User: The target is TolB protein from Streptomyces.

Target sequence: MADIDGSPATRVTHTAGDDLHPTWSPDGKYLAFNRADASGHSRLIRMRLSTLAQTAITASGSHDWAPDWSHGNRIAFSRVDSSGYARLYLVRPDGTGPHRITAARLNDKNPSWSPDGTRLVFTRGGADDGDPEHLFLVRADGTGLTQLTKSDSHDLEADWRP

Starting binder: SRRELARLFAELFGDSDSRMARFFLLIAAAAGNPELIEATMEAVERLAKDDSEMSSLLEEGVEAARNGEEAFIRFFRRNRDRIKRLAARNPN

Predicted structure:
């Protein structure tokens, strides 16, 4: 088991209960959230309110969490990818077009869309366990990365939601 | 807080995909949002009507969530044993 944040004995993945971030579709008909499998990996699930029927948004085998559904009908989320770091990704609600928007050798998590759906605020932690966390902004295309905080903080949460 | 709610969810449901877990996820996500609360109540009334005890619990949860996340967390904590008993009786 690889430890992506430099922490000994800490699994890279989060369990289903570690971070409760359900997010509604703009039309209120669907809820997206993450679900852990038996191996501790997590994927994104979409559930229809009217039936409770569920479908996967992301493929098995990745570790995806903390989805946030924009008014522009895109879902932002955190993924531990092949780099071993948590990166921000976007995907369409039907699961098509997943792509990365941050690329630093740092851990980016808990994205939240601006109200107009053009920017994301998120928490960036260092590569090593215990490194400080900071709030950052980035445009949806990955440009305009800007640090908002300089304090040595842990457990920062980013939230733009009205 | 969201962390506290997530911890309580994991305690009560783990990785379960039961109807109760699905309903409580919806209720938690609707907390403090009047339009989503009304839609969630409608879904509970329609989809849980054949189990009056579960329907009653879920409706109480929706009413708590109408008053925000903190009120819902208090409801969830206060009803822990009731939720566990009903979940055990309704595993799907």
């Amino acid at each position: 088991m690889a430890d992506i944040d430099g922490s000994p004995a800490t699994r890279v993945t989060h369990t289903a209960g570690d971070d409760l971030h359900p997010t509604w579709s703009p039309d209120g008909k669907y809820l997206a959230f993450n679900r852990a499998d038996a191996s501790g990996h997590s994927r994104l699930i979409r559930m229809r309110l009217s039936t409770l029927a569920q479908t996967a948004i992301t493929a098995s085998g990745s570790h995806d969490w903390a989805p946030d559904w924009s008014h522009g009908n895109r879902i932002a989320f955190s993924r531990v990818d092949s780099s071993g770091y948590a990166r921000l990704y976007l995907v369409r609600p039907d699961g098509t077009g997943p792509h990365r928007i941050t690329a630093a050798r740092l851990n980016d998590k808990n994205p939240s869309w601006s109200p107009d759906g053009t920017r994301l605020v998120f928490t960036r932690g260092g590569a090593d366990d215990g490194d400080p966390e900071h709030l950052f902004l980035v445009r949806a295309d990955g440009t305009g990365l800007t640090q908002l905080t300089k304090s040595d903080s842990h457990d920062l949460e980013a939230d733009w939601r009205p | 807080s969201r962390r506290e709610l997530a911890r309580l969810f994991a305690e009560l449901f783990g990785d379960s995909d039961s109807r109760m877990a699905r309903f409580f996820l919806l209720i938690a996500a609707a907390a403090g949002n009047p339009e989503l609360i009304e839609a969630t109540m409608e879904a509970v009334e329609r989809l849980a009507k054949d189990d009056s005890e579960m329907s009653s619990l879920l409706e109480e949860g929706v009413e708590a969530a109408r008053n925000g996340e903190e009120a819902f967390i208090r409801f969830f904590r206060r009803n822990r044993d009731r939720i566990k008993r009903l979940a055990a009786r309704n595993p799907n």

Expert: All structures and binding effects discussed here are a model's predictions, presumably reasonable but not measured.

User: Describe how R2H+R22Y+A43M+L47Y binds compared with the starting design.

Expert: It is predicted to bind far more weakly. The edits remove binder R2's salt bridge to target E157 and binder R22's hydrogen bond to the backbone of target L52. The variant cannot be placed reliably, so its new contacts are unknown.

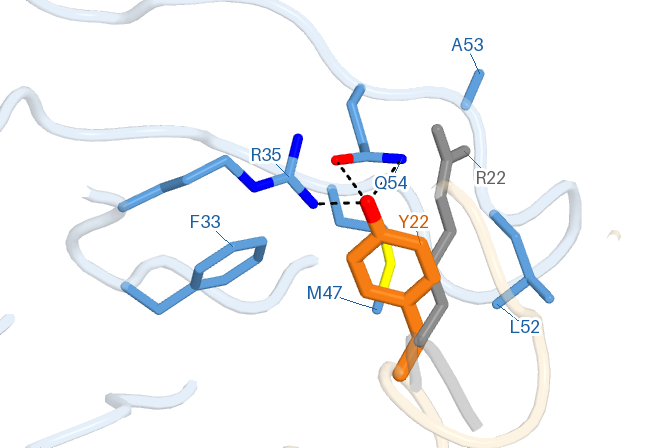
R22Y near target M47, L52 and Q54, with the old side chain gray, the new one orange and target residues blue. In every panel, a dashed line is a polar contact in that particular model; the description keeps to bonds found in a majority of the models.

User: Would you expect D17N+L26F to loosen the hold?

Expert: Yes, the predicted hold loosens greatly, with no dependable binding position. Neutral asparagine cannot keep binder D17's salt bridge to target R35. That may matter, but binder L26 also grows within a hydrophobic patch around target W24, L31 and M47.

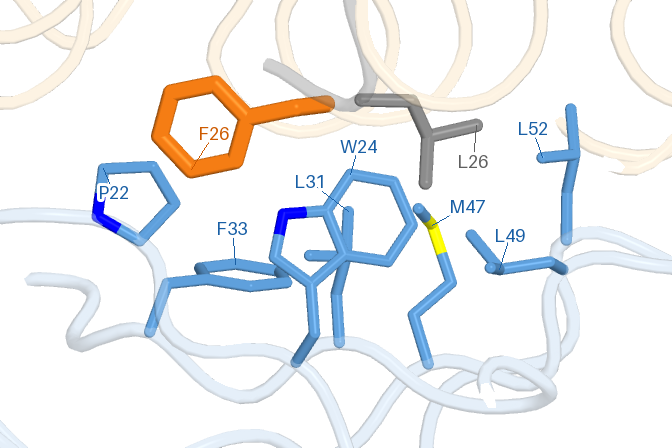
L26F among target W24, L31, M47, L49 and L52.

User: Determine whether binding rises after R2M+D17E+E35A.

Expert: No, predicted binding falls sharply. Binder M2 trades polar bonds to target H21 and E157 for contact with L20. Binder E17 still pairs with target R35 but lacks the hydrogen bond to Q54, and binder L26 loses target L31 and M47.

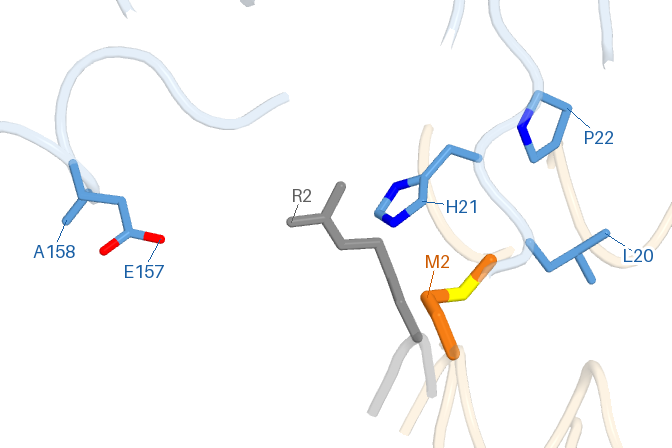
R2M near target L20, H21 and E157.

User: How does A6L+L47M compare with the running best?

Expert: It is expected to bind much more weakly. Binder A6 lies against target D19 and L20, and binder L47 against target T51 and L52. Without a trustworthy new arrangement, the cause is unclear.

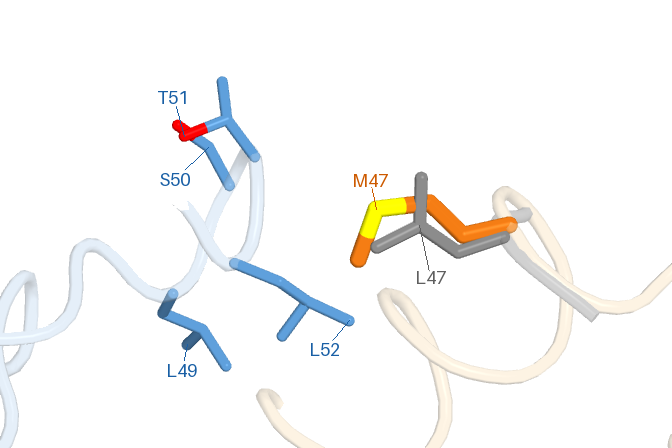
L47M beside target T51 and L52.

User: Would L5E+A6I+A10F+T40Q loosen the hold?

Expert: Yes, the modelled hold is far looser, and placement is uncertain. Binder L5 contacts the hydrophobic target L20, where a charge may be unwelcome, though the other edits could contribute.

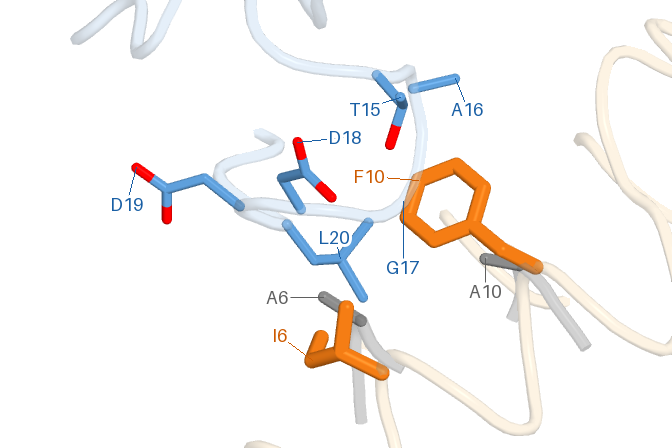
A6I+A10F overlaid on the earlier pose, near target D18, D19 and L20.

User: Does binding rise after L5I+A39E?

Expert: No, computed binding drops steeply. Binder L5 meets target L20 and binder A39 grazes target L49, but neither replacement keeps a steady contact. Binder A29 also loses its backbone hydrogen bond to target W24, suggesting a disturbance that spreads to helix 2.

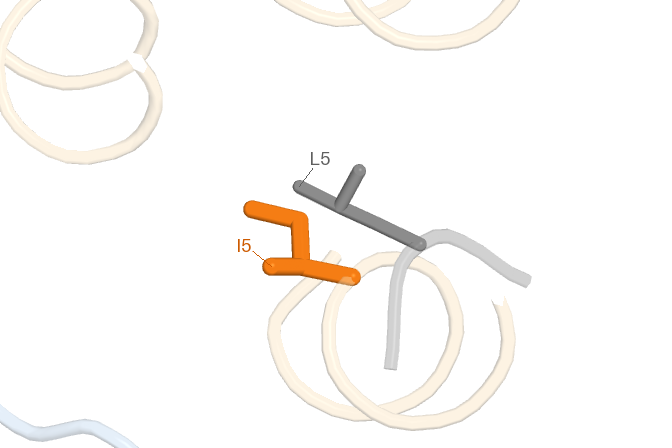
L5I with the old binder overlaid on the new pose and no target residue near enough to draw.

User: Describe how R2E+A30L binds.

Expert: Far more weakly, in the prediction, and without a settled position. Glutamate at binder position 2 could repel target E157, the arginine's partner. Leucine might also crowd target W24, which binder A30 only brushes.

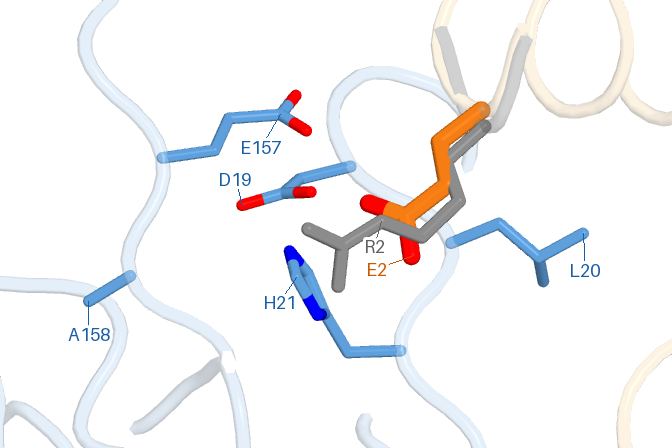
R2E overlaid on the earlier pose, near target H21 and E157.

User: Would you expect L5M+F23I+I37M+T40V to loosen the hold?

Expert: No, the predicted hold tightens, and this design becomes the running best. In binder helix 3, V40 rests against target W24, which threonine only skims, so swapping a hydroxyl for a methyl plausibly suits that ring. Binder M5 and I23 keep target L20 and L52 respectively, and binder R3 gains a salt bridge to target D19. Binder M37 has no steady contact. No single edit can be credited.

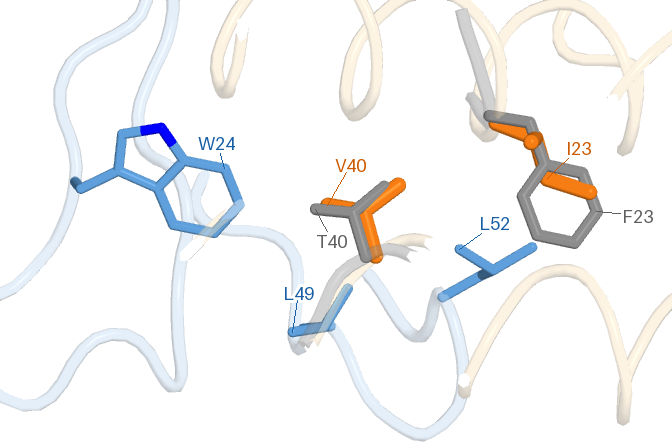
T40V+F23I with target W24, L49 and L52.

User: Determine whether binding rises after L26F+L36K.

Expert: Yes, predicted binding rises, and both edits carry forward. In binder helix 2, F26 keeps leucine's contacts with target W24, L31, M47 and L49 and adds R48 and L52, perhaps filling the patch better. Binder K36 keeps target W24 and reaches G28. The earlier loss with L26F may therefore reflect D17N or the different background.

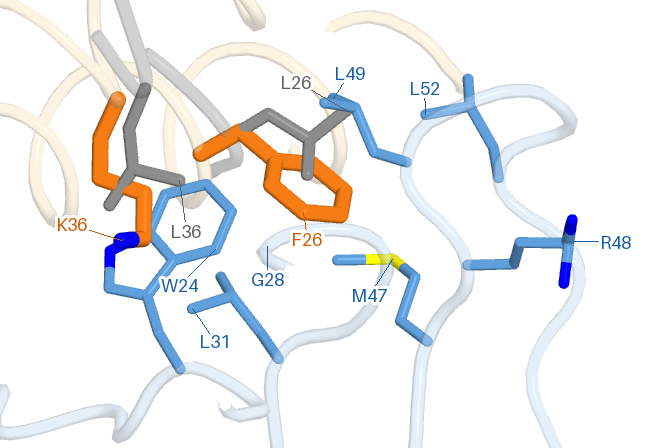
L26F+L36K with target W24, G28, M47, R48 and L52.

User: How does F9Y+F26Y+L47F compare with the running best?

Expert: It is predicted to bind about equally, so the edits are not kept. With its added hydroxyl, binder Y26 retains only target W24 and L49. Binder F47 extends from target L52 to S50 and T51, while binder Y9 stays on target L20. Gains and losses may cancel.

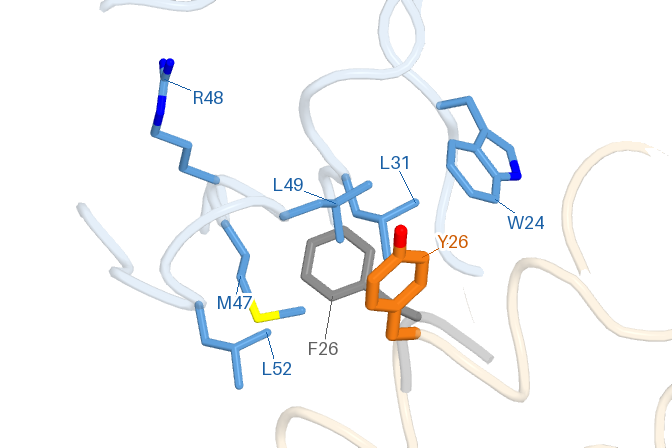
F26Y among target W24, L31, M47 and L49.

User: Would A6Y+S16G+F76L loosen the hold?

Expert: No, the modelled hold tightens, making this the running best. In binder helix 1, A6 only grazes the target, whereas Y6 lies against target L20 and P22, nonpolar surfaces suited to a ring. Binder G16 and L76 make no steady contact but could help indirectly.

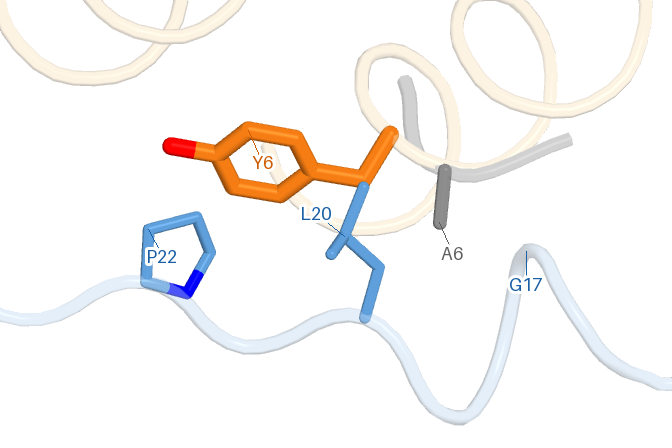
A6Y near target G17, L20 and P22, with the old binder overlaid on the new pose.

User: Does binding rise after R2K+R22F?

Expert: No, it is expected to fall. Binder F22 still touches target M47, L52 and Q54 but cannot make arginine's hydrogen bonds to Q54 and the L52 backbone, a plausible cost. Binder K2 has no steady contact, whereas R2 sits near the like-charged target R161.

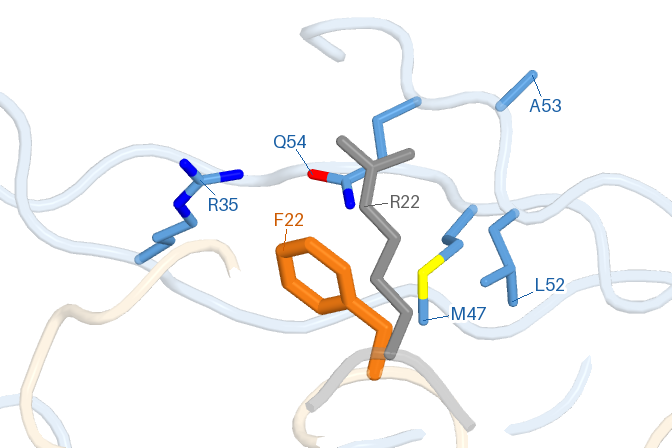
R22F near target M47, L52 and Q54.

User: Describe how Y6A+F26R+A31I+N92Q binds.

Expert: It is computed to bind far more weakly, with no reliable placement. The binder gives up its ring on target L20 and P22 and takes a charge where F26 meets the hydrophobic patch. Either could be costly.

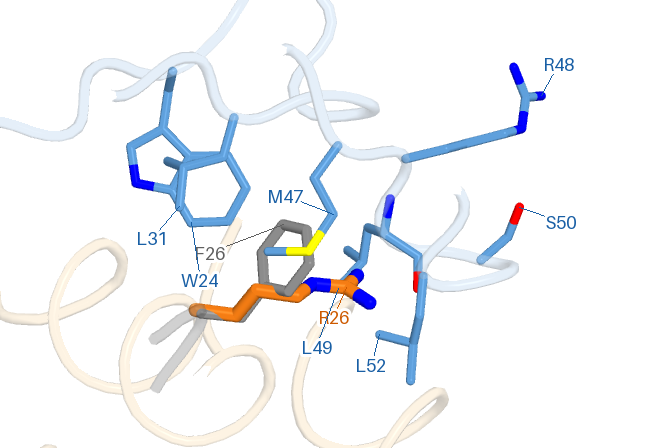
F26R overlaid on the earlier pose, among target W24, L31, M47 and L49.

User: Would you expect Y6F+D17S+A29V+A30Y to loosen the hold?

Expert: Yes, the predicted hold loosens greatly. Serine removes the binder's charge opposite target R35, and larger residues at binder positions 29 and 30 may crowd target W24. The new arrangement is too uncertain to confirm either explanation.

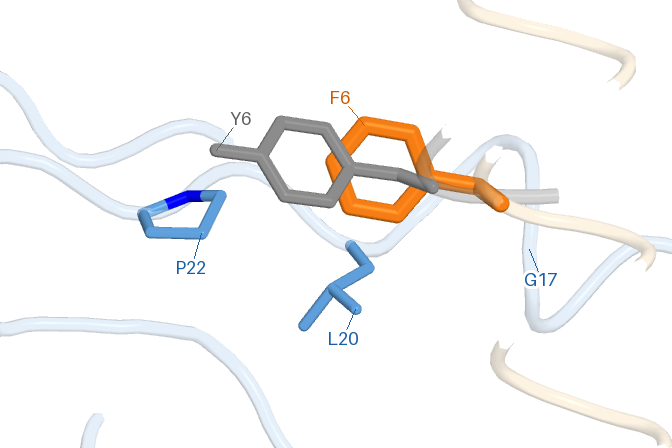
Y6F overlaid on the earlier pose, near target G17, L20 and P22.

User: Determine whether binding rises after Y6L+R22W.

Expert: No, modelled binding falls sharply. Binder W22 spreads onto target F33 and R35 but lacks arginine's hydrogen bonds. Binder L6 misses target P22, and binder F9 loses target L20. The added bulk apparently does not compensate.

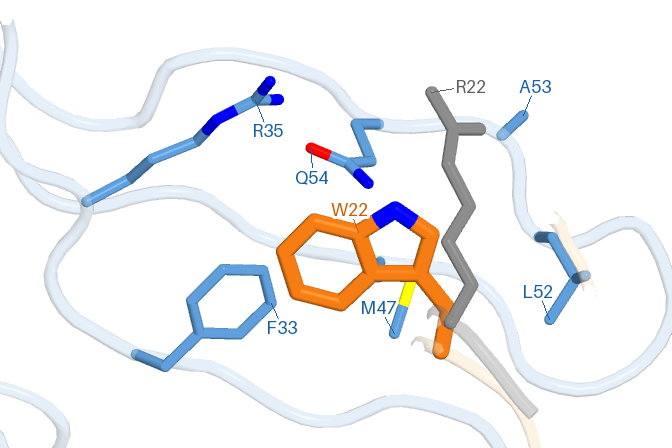
R22W with target F33, R35, M47, L52 and Q54.

User: How does K36R+R46E compare with the running best?

Expert: Predicted binding is about the same, so the running best stays. Binder R36 keeps target W24 and adds a hydrogen bond to the S25 backbone, with no evident net benefit. Binder position 46 has no steady contact with either charge.

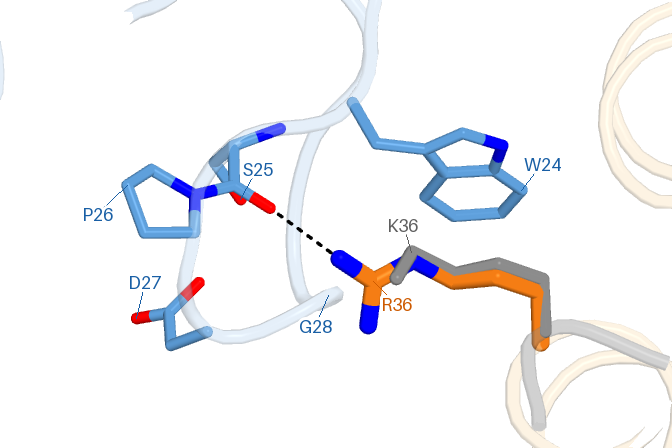
K36R beside target W24, S25 and G28.

User: Would A10G+F26W+K36M loosen the hold?

Expert: Yes, the computed hold is much looser, and no clear binding position emerges. Tryptophan may be too large for the patch that binder F26 occupies, and glycine may destabilize binder helix 1.

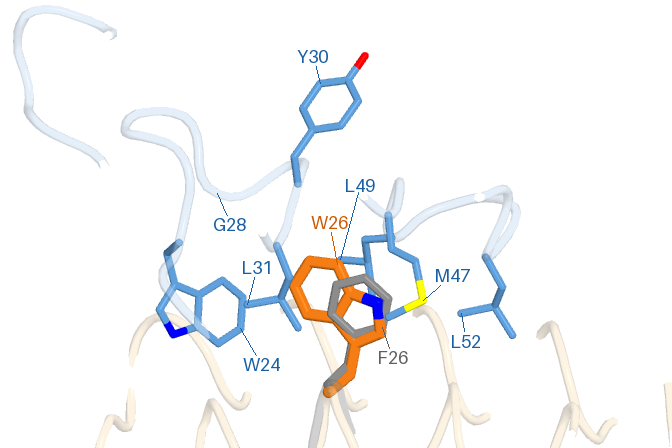
F26W among target W24, L31, M47 and L49.

User: Does binding rise after R19E+V40G+E69K?

Expert: No, predicted binding falls steeply. Binder E19 still touches target L52, but binder G40, lacking a side chain, loses target W24. The binder shifts, and its Y6, F9 and R22 lose interactions with target P22, L20 and Q54 respectively. Valine may help keep it seated.

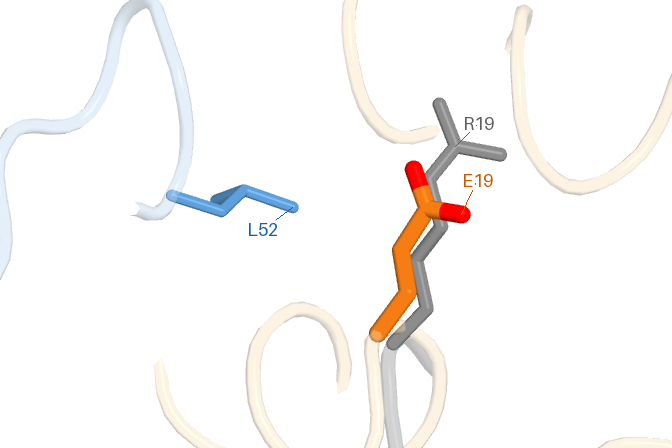
R19E beside target L52.

User: Which design is best overall?

Expert: The one carrying L5M+A6Y+S16G+F23I+L26F+L36K+I37M+T40V+F76L. It is predicted to bind far better than the start, with a confidently modelled interface.

Final binder: SRREMYRLFAELFGDGDSRMARIFLFIAAAAGNPEKMEAVMEAVERLAKDDSEMSSLLEEGVEAARNGEEAFIRFLRRNRDRIKRLAARNPN

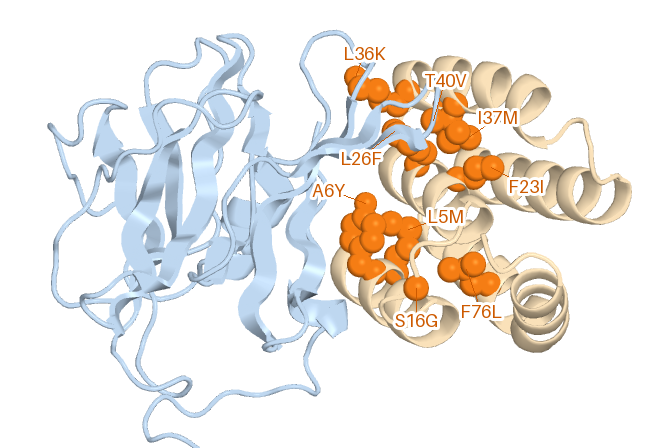
The final complex, with the target pale blue, the binder pale orange and side chains that differ from the start as orange spheres.

User: What does this target want from a binder?

Expert: The predictions favor a hydrophobic center with specific polar contacts around it, though every design combines edits, so individual preferences are inferences.

At the center, they favor phenylalanine at binder position 26, covering target W24, L31, M47, R48, L49 and L52. Aliphatic binder residues surround it: I23 and L47 on target L52, L25 on target L31, F33 and M47, and A43 on target L49. Target W24 is met by binder V40, a long side chain at 36, and the small A29 with its backbone hydrogen bond. In binder helix 1, aromatic rings at 6 and 9 cover target L20, with Y6 also reaching target P22.

For polar contacts, they favor binder D17 opposite target R35 and Q54, and binder R22 bonding to target Q54 and the L52 backbone. Binder R3 and R7 also form salt bridges with target D18.

The predictions disfavor designs that replace binder D17, put an aromatic at 22, put arginine or tryptophan at 26, enlarge 29 or 30, or strip the side chain from 40. Designs replacing binder R2 also fare worse, although its final contacts do not explain why.